A tryptophan projects from a helix of the target, a bacterial acylphosphatase, beside an arginine and a short loop rich in glycine. The binder is a helical miniprotein of 87 residues.

Target sequence: MKGTRWLFSGRVQGVGFRWTCAERARLLGLDGWVRNLPDGRVEVLAQGPAGLVRQLLDHMKSNPGSIHVDTVTESPEPAEPAEPGFRVRR

Starting binder: MREYTPEELELMDRVDDIVDDLAEEMKKMIKAKNIDIDARMRMFFYAPERIEKIFERSLKEGVSAEKILELIREEAKKLLEEFKKLQ

This is the structural model for those sequences.
Amino acid sequence: MKGTRWLFSGRVQGVGFRWTCAERARLLGLDGWVRNLPDGRVEVLAQGPAGLVRQLLDHMKSNPGSIHVDTVTESPEPAEPAEPGFRVRR
Amino acid sequence: MREYTPEELELMDRVDDIVDDLAEEMKKMIKAKNIDIDARMRMFFYAPERIEKIFERSLKEGVSAEKILELIREEAKKLLEEFKKLQ
Repeated sequence: MKGTRWLFSGRVQGVGFRWTCAERARLLGLDGWVRNLPDGRVEVLAQGPAGLVRQLLDHMKSNPGSIHVDTVTESPEPAEPAEPGFRVRR
Repeated sequence: MREYTPEELELMDRVDDIVDDLAEEMKKMIKAKNIDIDARMRMFFYAPERIEKIFERSLKEGVSAEKILELIREEAKKLLEEFKKLQ
């Protein structure tokens, strides 16, 4: 398993991003979390098979609902013990 | 294009909290009963859009942050009630 961290910029807060991201990640069986940042970005950590992690990214970039992603910054994360499941962090 | 003030960003975060709480309530009802899954899944995925539309309109009209949160909570209650009625 590999962990990937994303920073989403754009119209990503106040538009149900955390709900949409978490439910898609759960359907895909990914572990990790999503949270709003004070600067208006959304941070996501996704852990699981690389193809499914890619599917989550592609879904969020497809601008579902009122979400409009302008940029995504991706960085690898070392595999680390993560709690099972995908959750919204506050 | 639009940049938000720190106050607007805080309001957006509080609106997202209401949306997340609604999602958790809806999921409890999906797990608790085998009801019309298709209708419930459609509403579950479109519910954030209804809340976002009220939020966006209210910001444009200059509605106070306190009143905006009240309107969003009322819409979340309506969504939950509608969700309960799906058979």

At the outset, the binder's first helix lays a row of aspartates near target Arg18 and Arg90, and both its first and second helices touch the tryptophan, Trp19. Every structure here is computed, and every effect is a model's judgment of the interface, with nothing measured. Each mutant carries substitutions in the binder and is compared with the incumbent, the best design up to that point.

## Mutant 1: position 52

Q: What happens when Glu52, in the second helix, changes to Tyr?

A: The substitution is predicted to be strongly beneficial, and the mutant becomes the incumbent. Glu52 forms a salt bridge with target Arg11, touches Val15 and hydrogen-bonds to Ser66. The tyrosine instead lies against target Gly14, Val15 and Gly16 and hydrogen-bonds to the Gly16 backbone. Glycines leave the main chain exposed, which probably suits a flat ring with a polar tip.

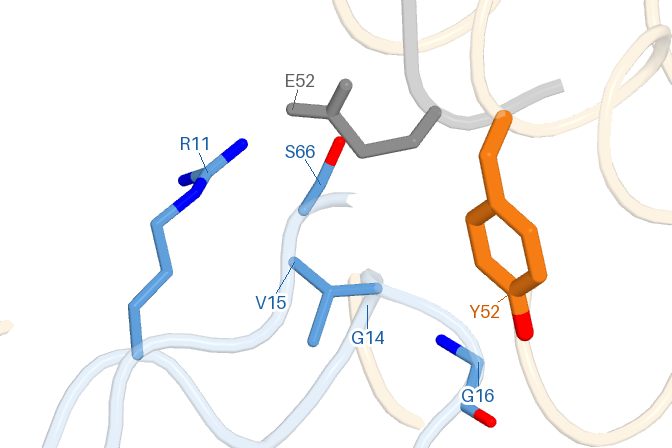
Glu52 to Tyr near target Arg11, Gly14, Val15, Gly16 and Ser66, with the old side chain gray, the new one orange and target residues blue. Here and below, any dashes link polar atoms that lie close in one sampled model; some don't hold up in repeat predictions, and the text doesn't count them.

## Mutant 2: positions 2 and 20

Q: How does the binder fare with Arg2 to Gln and Asp20 to Tyr?

A: It is much less likely to bind, by the model. Position 2, in the opening loop, goes from no stable contact to grazing target Gly10 and Arg11. In the first helix, Tyr20 still touches target Val88 but trades the aspartate's salt bridge with Arg18 for a hydrogen bond to Arg26. The lost charge pair is the natural suspect, though two residues change together.

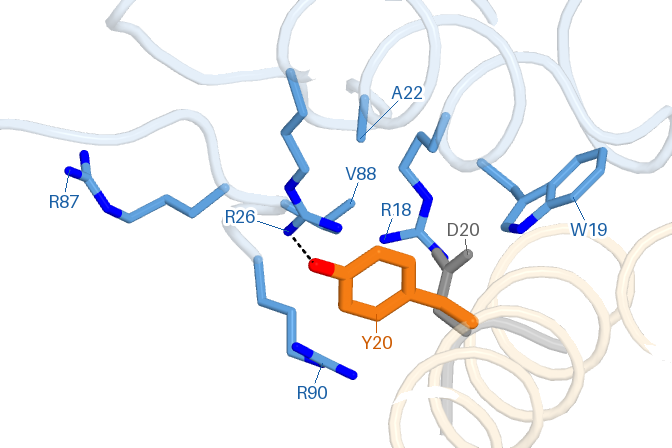
Asp20 to Tyr near target Arg18, Arg26 and Val88.

## Mutant 3: position 20

Q: And Asp20 to His alone?

A: This is predicted to be strongly deleterious. Histidine keeps the contact with target Val88 but not the salt bridge to Arg18, and binder Asp13 loses its own bridge to that arginine. Position 20 appears to need its carboxylate.

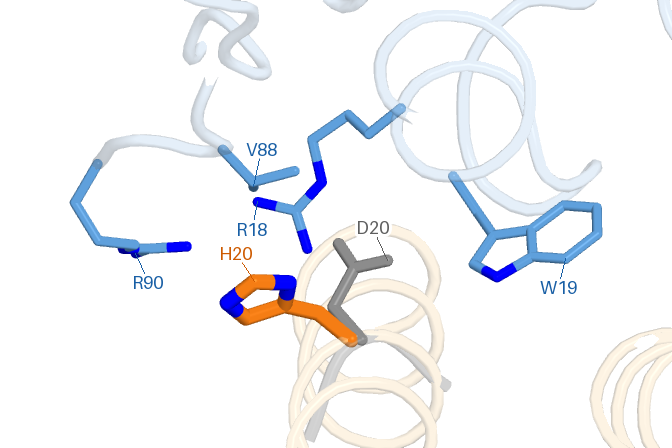
Asp20 to His near target Arg18 and Val88.

## Mutant 4: positions 9 and 27

Q: What follows from Leu9 to Ala with Lys27 to Tyr, both in the first helix?

A: The model rates this mutant less likely to bind. Alanine gives up the leucine's contact with target Asp39. Tyr27 rests against target Arg26, relieving a close approach of positive charges but sacrificing the lysine's salt bridge with Glu23. Either loss could be responsible.

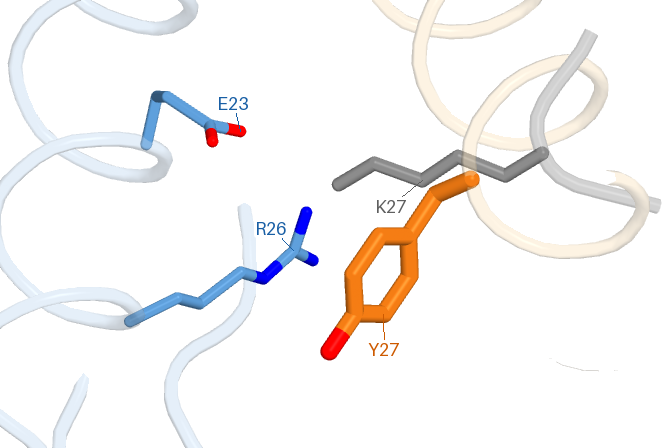
Lys27 to Tyr beside target Glu23 and Arg26.

## Mutant 5: position 16

Q: What does Asp16 to Gly do in the first helix?

A: The predicted effect is strongly deleterious, and the model can no longer place the binder with confidence. Asp16 hydrogen-bonds to target Asn36 and the Gly14 backbone, with a further, backbone-mediated bond to Arg18. Glycine probably removes an anchor, and may also loosen the helix.

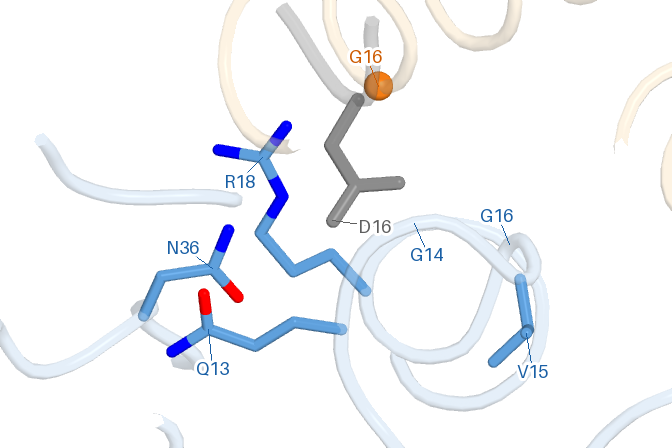
Asp16 to Gly near target Gly14, Arg18 and Asn36.

## Mutant 6: position 2

Q: What about Arg2 to His?

A: It is predicted to be neutral, so the incumbent stays. Neither side chain holds a stable contact with the target. Binder Tyr52 loses its hydrogen bond to target Gly16 without apparent cost, hinting that the ring's packing matters more.

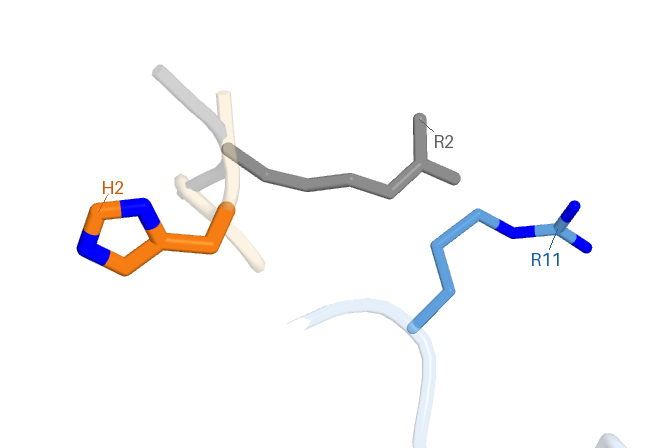
Arg2 to His near target Arg11.

## Mutant 7: positions 17 and 20

Q: How do Asp17 to Thr and Asp20 to Ile work out together?

A: Binding becomes far less likely, by the model, which finds no reliable arrangement for the complex. In the incumbent, both aspartates pair with target Arg18, and Asp17 also with Arg90. Both replacements are uncharged and branch near the backbone, which helices tend to disfavor. The result fits the earlier changes at position 20, though it cannot separate the two substitutions.

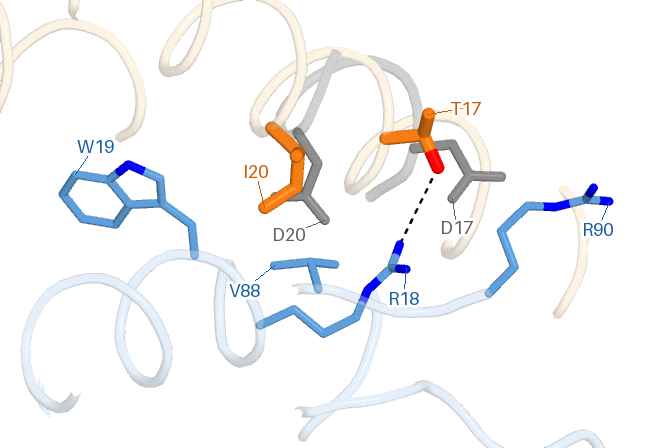
Asp17 to Thr and Asp20 to Ile near target Arg18, Val88 and Arg90.

## Mutant 8: position 45

Q: What comes of Phe45 to His in the second helix?

A: The change is predicted to be beneficial and is carried forward. Phe45 leans on target Trp19, whereas the histidine makes no lasting contact in this mutant. Meanwhile, binder Val19 and Ala23 regain contact with the tryptophan, so the smaller ring may let the first helix settle against it.

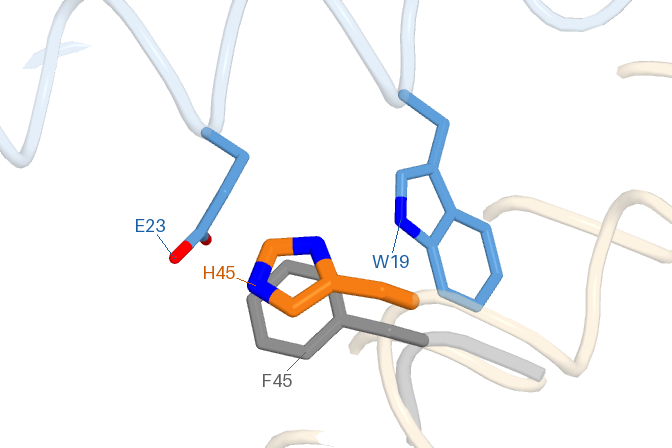
Phe45 to His near target Trp19 and Glu23.

## Mutant 9: position 56

Q: What if a charge in the second helix is reversed, Glu56 to Lys?

A: The prediction is neutral, leaving the incumbent in place. Glu56 has a salt bridge with target Arg11 and a hydrogen bond to Ser66, and lysine keeps neither. These contacts seem to add little, perhaps because water competes well for them.

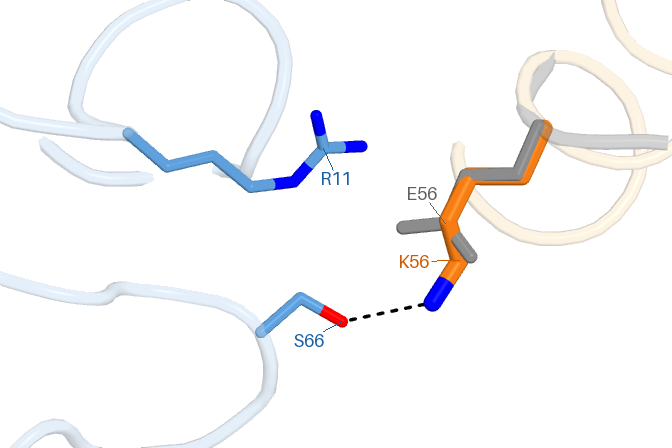
Glu56 to Lys near target Arg11 and Ser66.

## Mutant 10: positions 13 and 17

Q: What is the effect of Asp13 to Asn with Asp17 to Asn?

A: The mutant is more likely to bind, by the model, and takes over as incumbent. Asn13 keeps the hydrogen bond to target Asn36 but gives up a salt bridge with Arg18. Asn17 replaces bridges to target Arg18 and Arg90 with a hydrogen bond to the first and packing against the second. Amides may ease repulsion among the helix's crowded acids while preserving polar contacts, although neither substitution is tested alone.

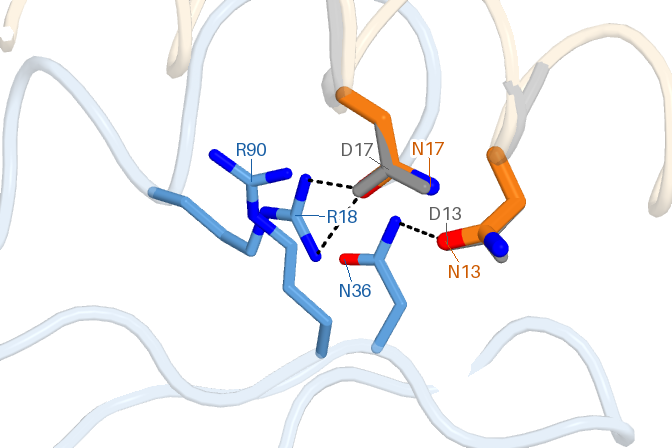
Asp13 to Asn and Asp17 to Asn near target Arg18, Asn36 and Arg90.

## Mutant 11: positions 19 and 44

Q: Where do Val19 to Thr and Phe44 to Leu, one in each of these helices, lead?

A: Together they are predicted to be deleterious. Both positions still touch target Trp19, and Leu44 adds a backbone hydrogen bond with it but loses the phenylalanine's contact with target Glu23. A more polar residue at 19 or a smaller one at 44 may cover the tryptophan less well.

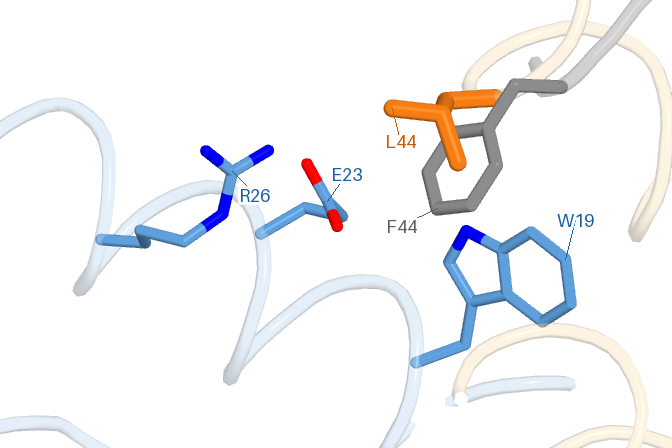
Phe44 to Leu near target Trp19 and Glu23.

## Mutant 12: position 9

Q: How does Leu9 to Gly compare?

A: The model makes binding less likely. The leucine only brushes target Gln13, Pro38, Asp39 and Gly40, and glycine retains just the touch on Gln13. Light contacts may add up, or glycine may weaken the helix. The earlier mutant containing Ala9 points the same way.

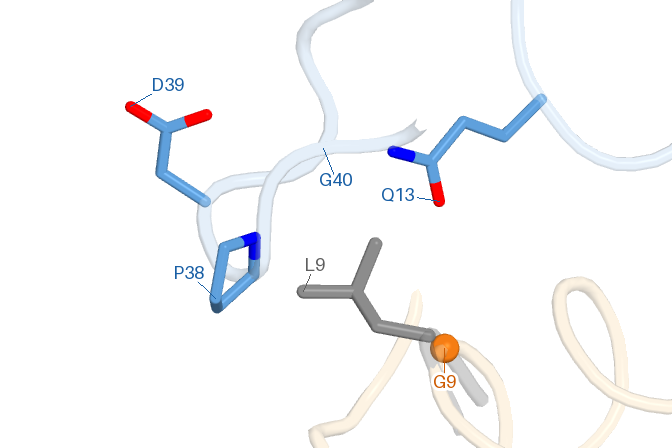
Leu9 to Gly near target Gln13, Pro38, Asp39 and Gly40.

## Mutant 13: position 50

Q: What does Arg50 to Gln bring to the second helix?

A: It is predicted to be beneficial and joins the incumbent. Neither residue has a persistent contact with the target. Elsewhere, binder His45 gains contact with target Trp19 while binder Ala23 loses it. The contacts offer no clear explanation for the gain.

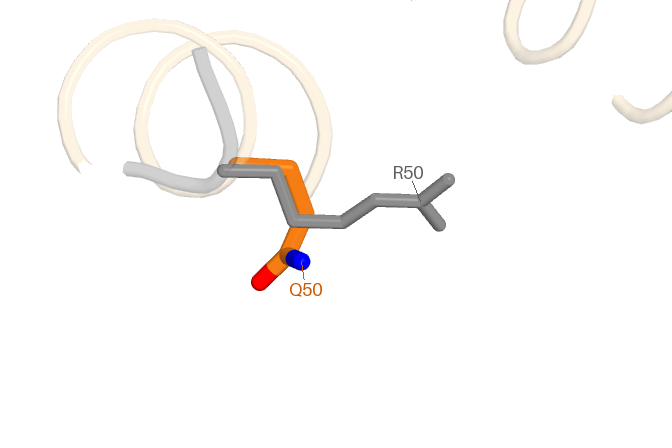
Arg50 to Gln, with no target residue close enough to be drawn.

## Mutant 14: positions 12 and 19

Q: What happens with Met12 to Leu and Val19 to Leu in the first helix?

A: The pair is strongly deleterious in the prediction, and the binder's placement becomes uncertain. Met12 lies against target Gln13 and Gly14, and binder Val19 against target Trp19. Leucine is greasy like both, but more branched than methionine and larger than valine, so shape may matter at one or both sites.

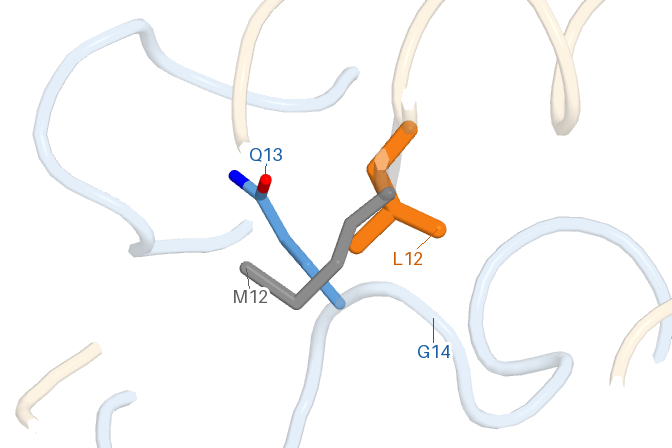
Met12 to Leu beside target Gln13 and Gly14.

## Mutant 15: position 56

Q: Does shortening Glu56 to Asp matter?

A: The predicted effect is neutral, and the substitution is not kept. By now Glu56 only skims target Arg11 and Ser66, and aspartate skims Arg11 alone. As with lysine, the position appears tolerant.

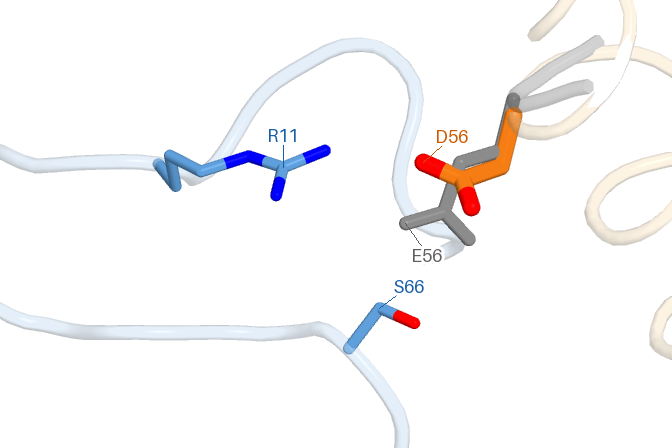
Glu56 to Asp near target Arg11 and Ser66.

## Mutant 16: position 9

Q: And Leu9 to Tyr?

A: The mutant is about as likely to bind, by the model, so leucine stays. Tyrosine turns glancing contacts into firmer packing on target Asp39 and Gly40. A sizeable side chain seems useful here, but extra bulk earns nothing more.

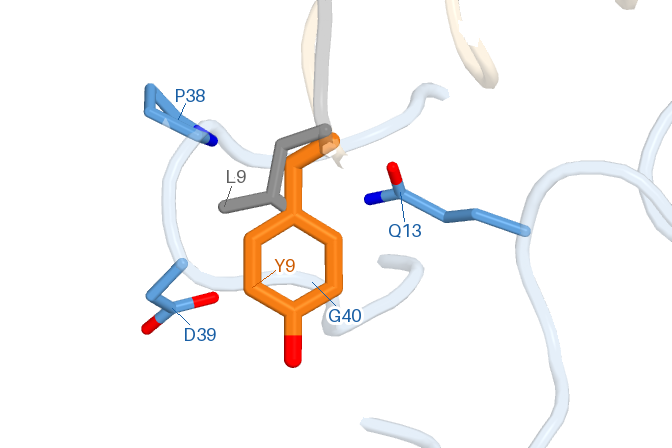
Leu9 to Tyr near target Gln13, Pro38, Asp39 and Gly40.

## Mutant 17: position 49

Q: What does Glu49 to Gly do in the second helix?

A: It is predicted to be neutral, and the incumbent stands. Neither residue engages the target steadily, and binder Val19 slips off target Trp19 without evident penalty. Glycine seems tolerable here, away from the contacts.

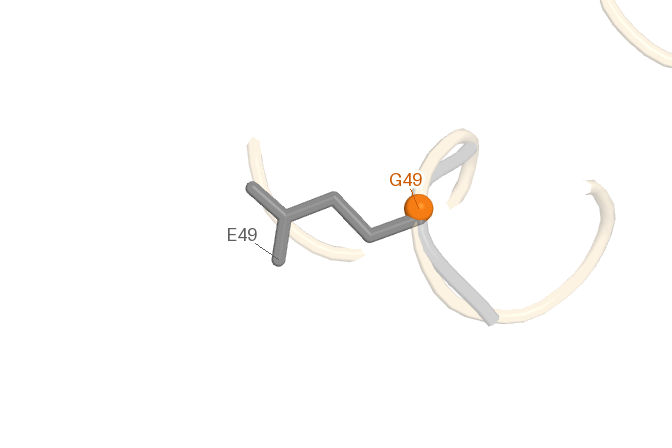
Glu49 to Gly, with no target residue close enough to be drawn.

## What the target wants

The best design is mutant 13, which carries Asp13 to Asn, Asp17 to Asn, Phe45 to His, Arg50 to Gln and Glu52 to Tyr. By the model, it is far more likely to bind than the starting design, and its interface is predicted with confidence.

Final binder: MREYTPEELELMNRVDNIVDDLAEEMKKMIKAKNIDIDARMRMFHYAPEQIYKIFERSLKEGVSAEKILELIREEAKKLLEEFKKLQ

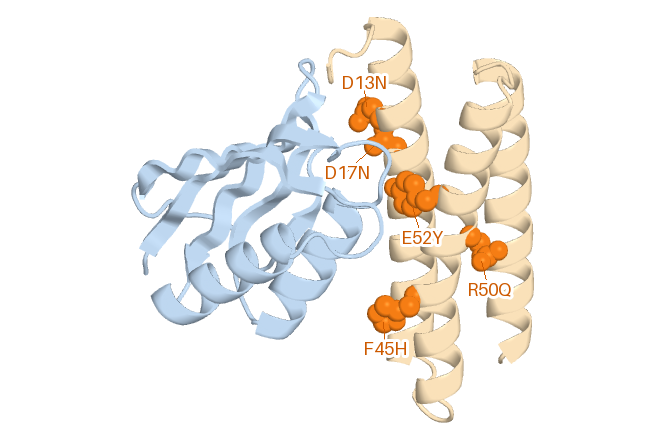
The final complex, with the target pale blue, the binder pale orange and side chains that differ from the start as orange spheres.

The predictions favor a tyrosine at binder position 52, covering the target loop from Gly14 to Gly16, with binder Met12 and Phe55 also against Gly14. They favor aspartate at binder position 16 for hydrogen bonds to that loop and target Asn36, and aspartate at 20 to pair with target Arg18. Yet more acid is not always better, since asparagines at 13 and 17 are preferred as a pair.

Around target Trp19, the favored design places binder Val19, Phe44, His45 and Pro48, though the evidence for keeping Met12, Val19 and Phe44 comes only from paired substitutions. Glutamine is favored at 50 for reasons that remain unclear, and positions 2, 49 and 56 tolerate the single changes tried. The predictions argue against replacing Asp16 or Asp20, shrinking Leu9, or assuming that one hydrophobic side chain can stand in for another.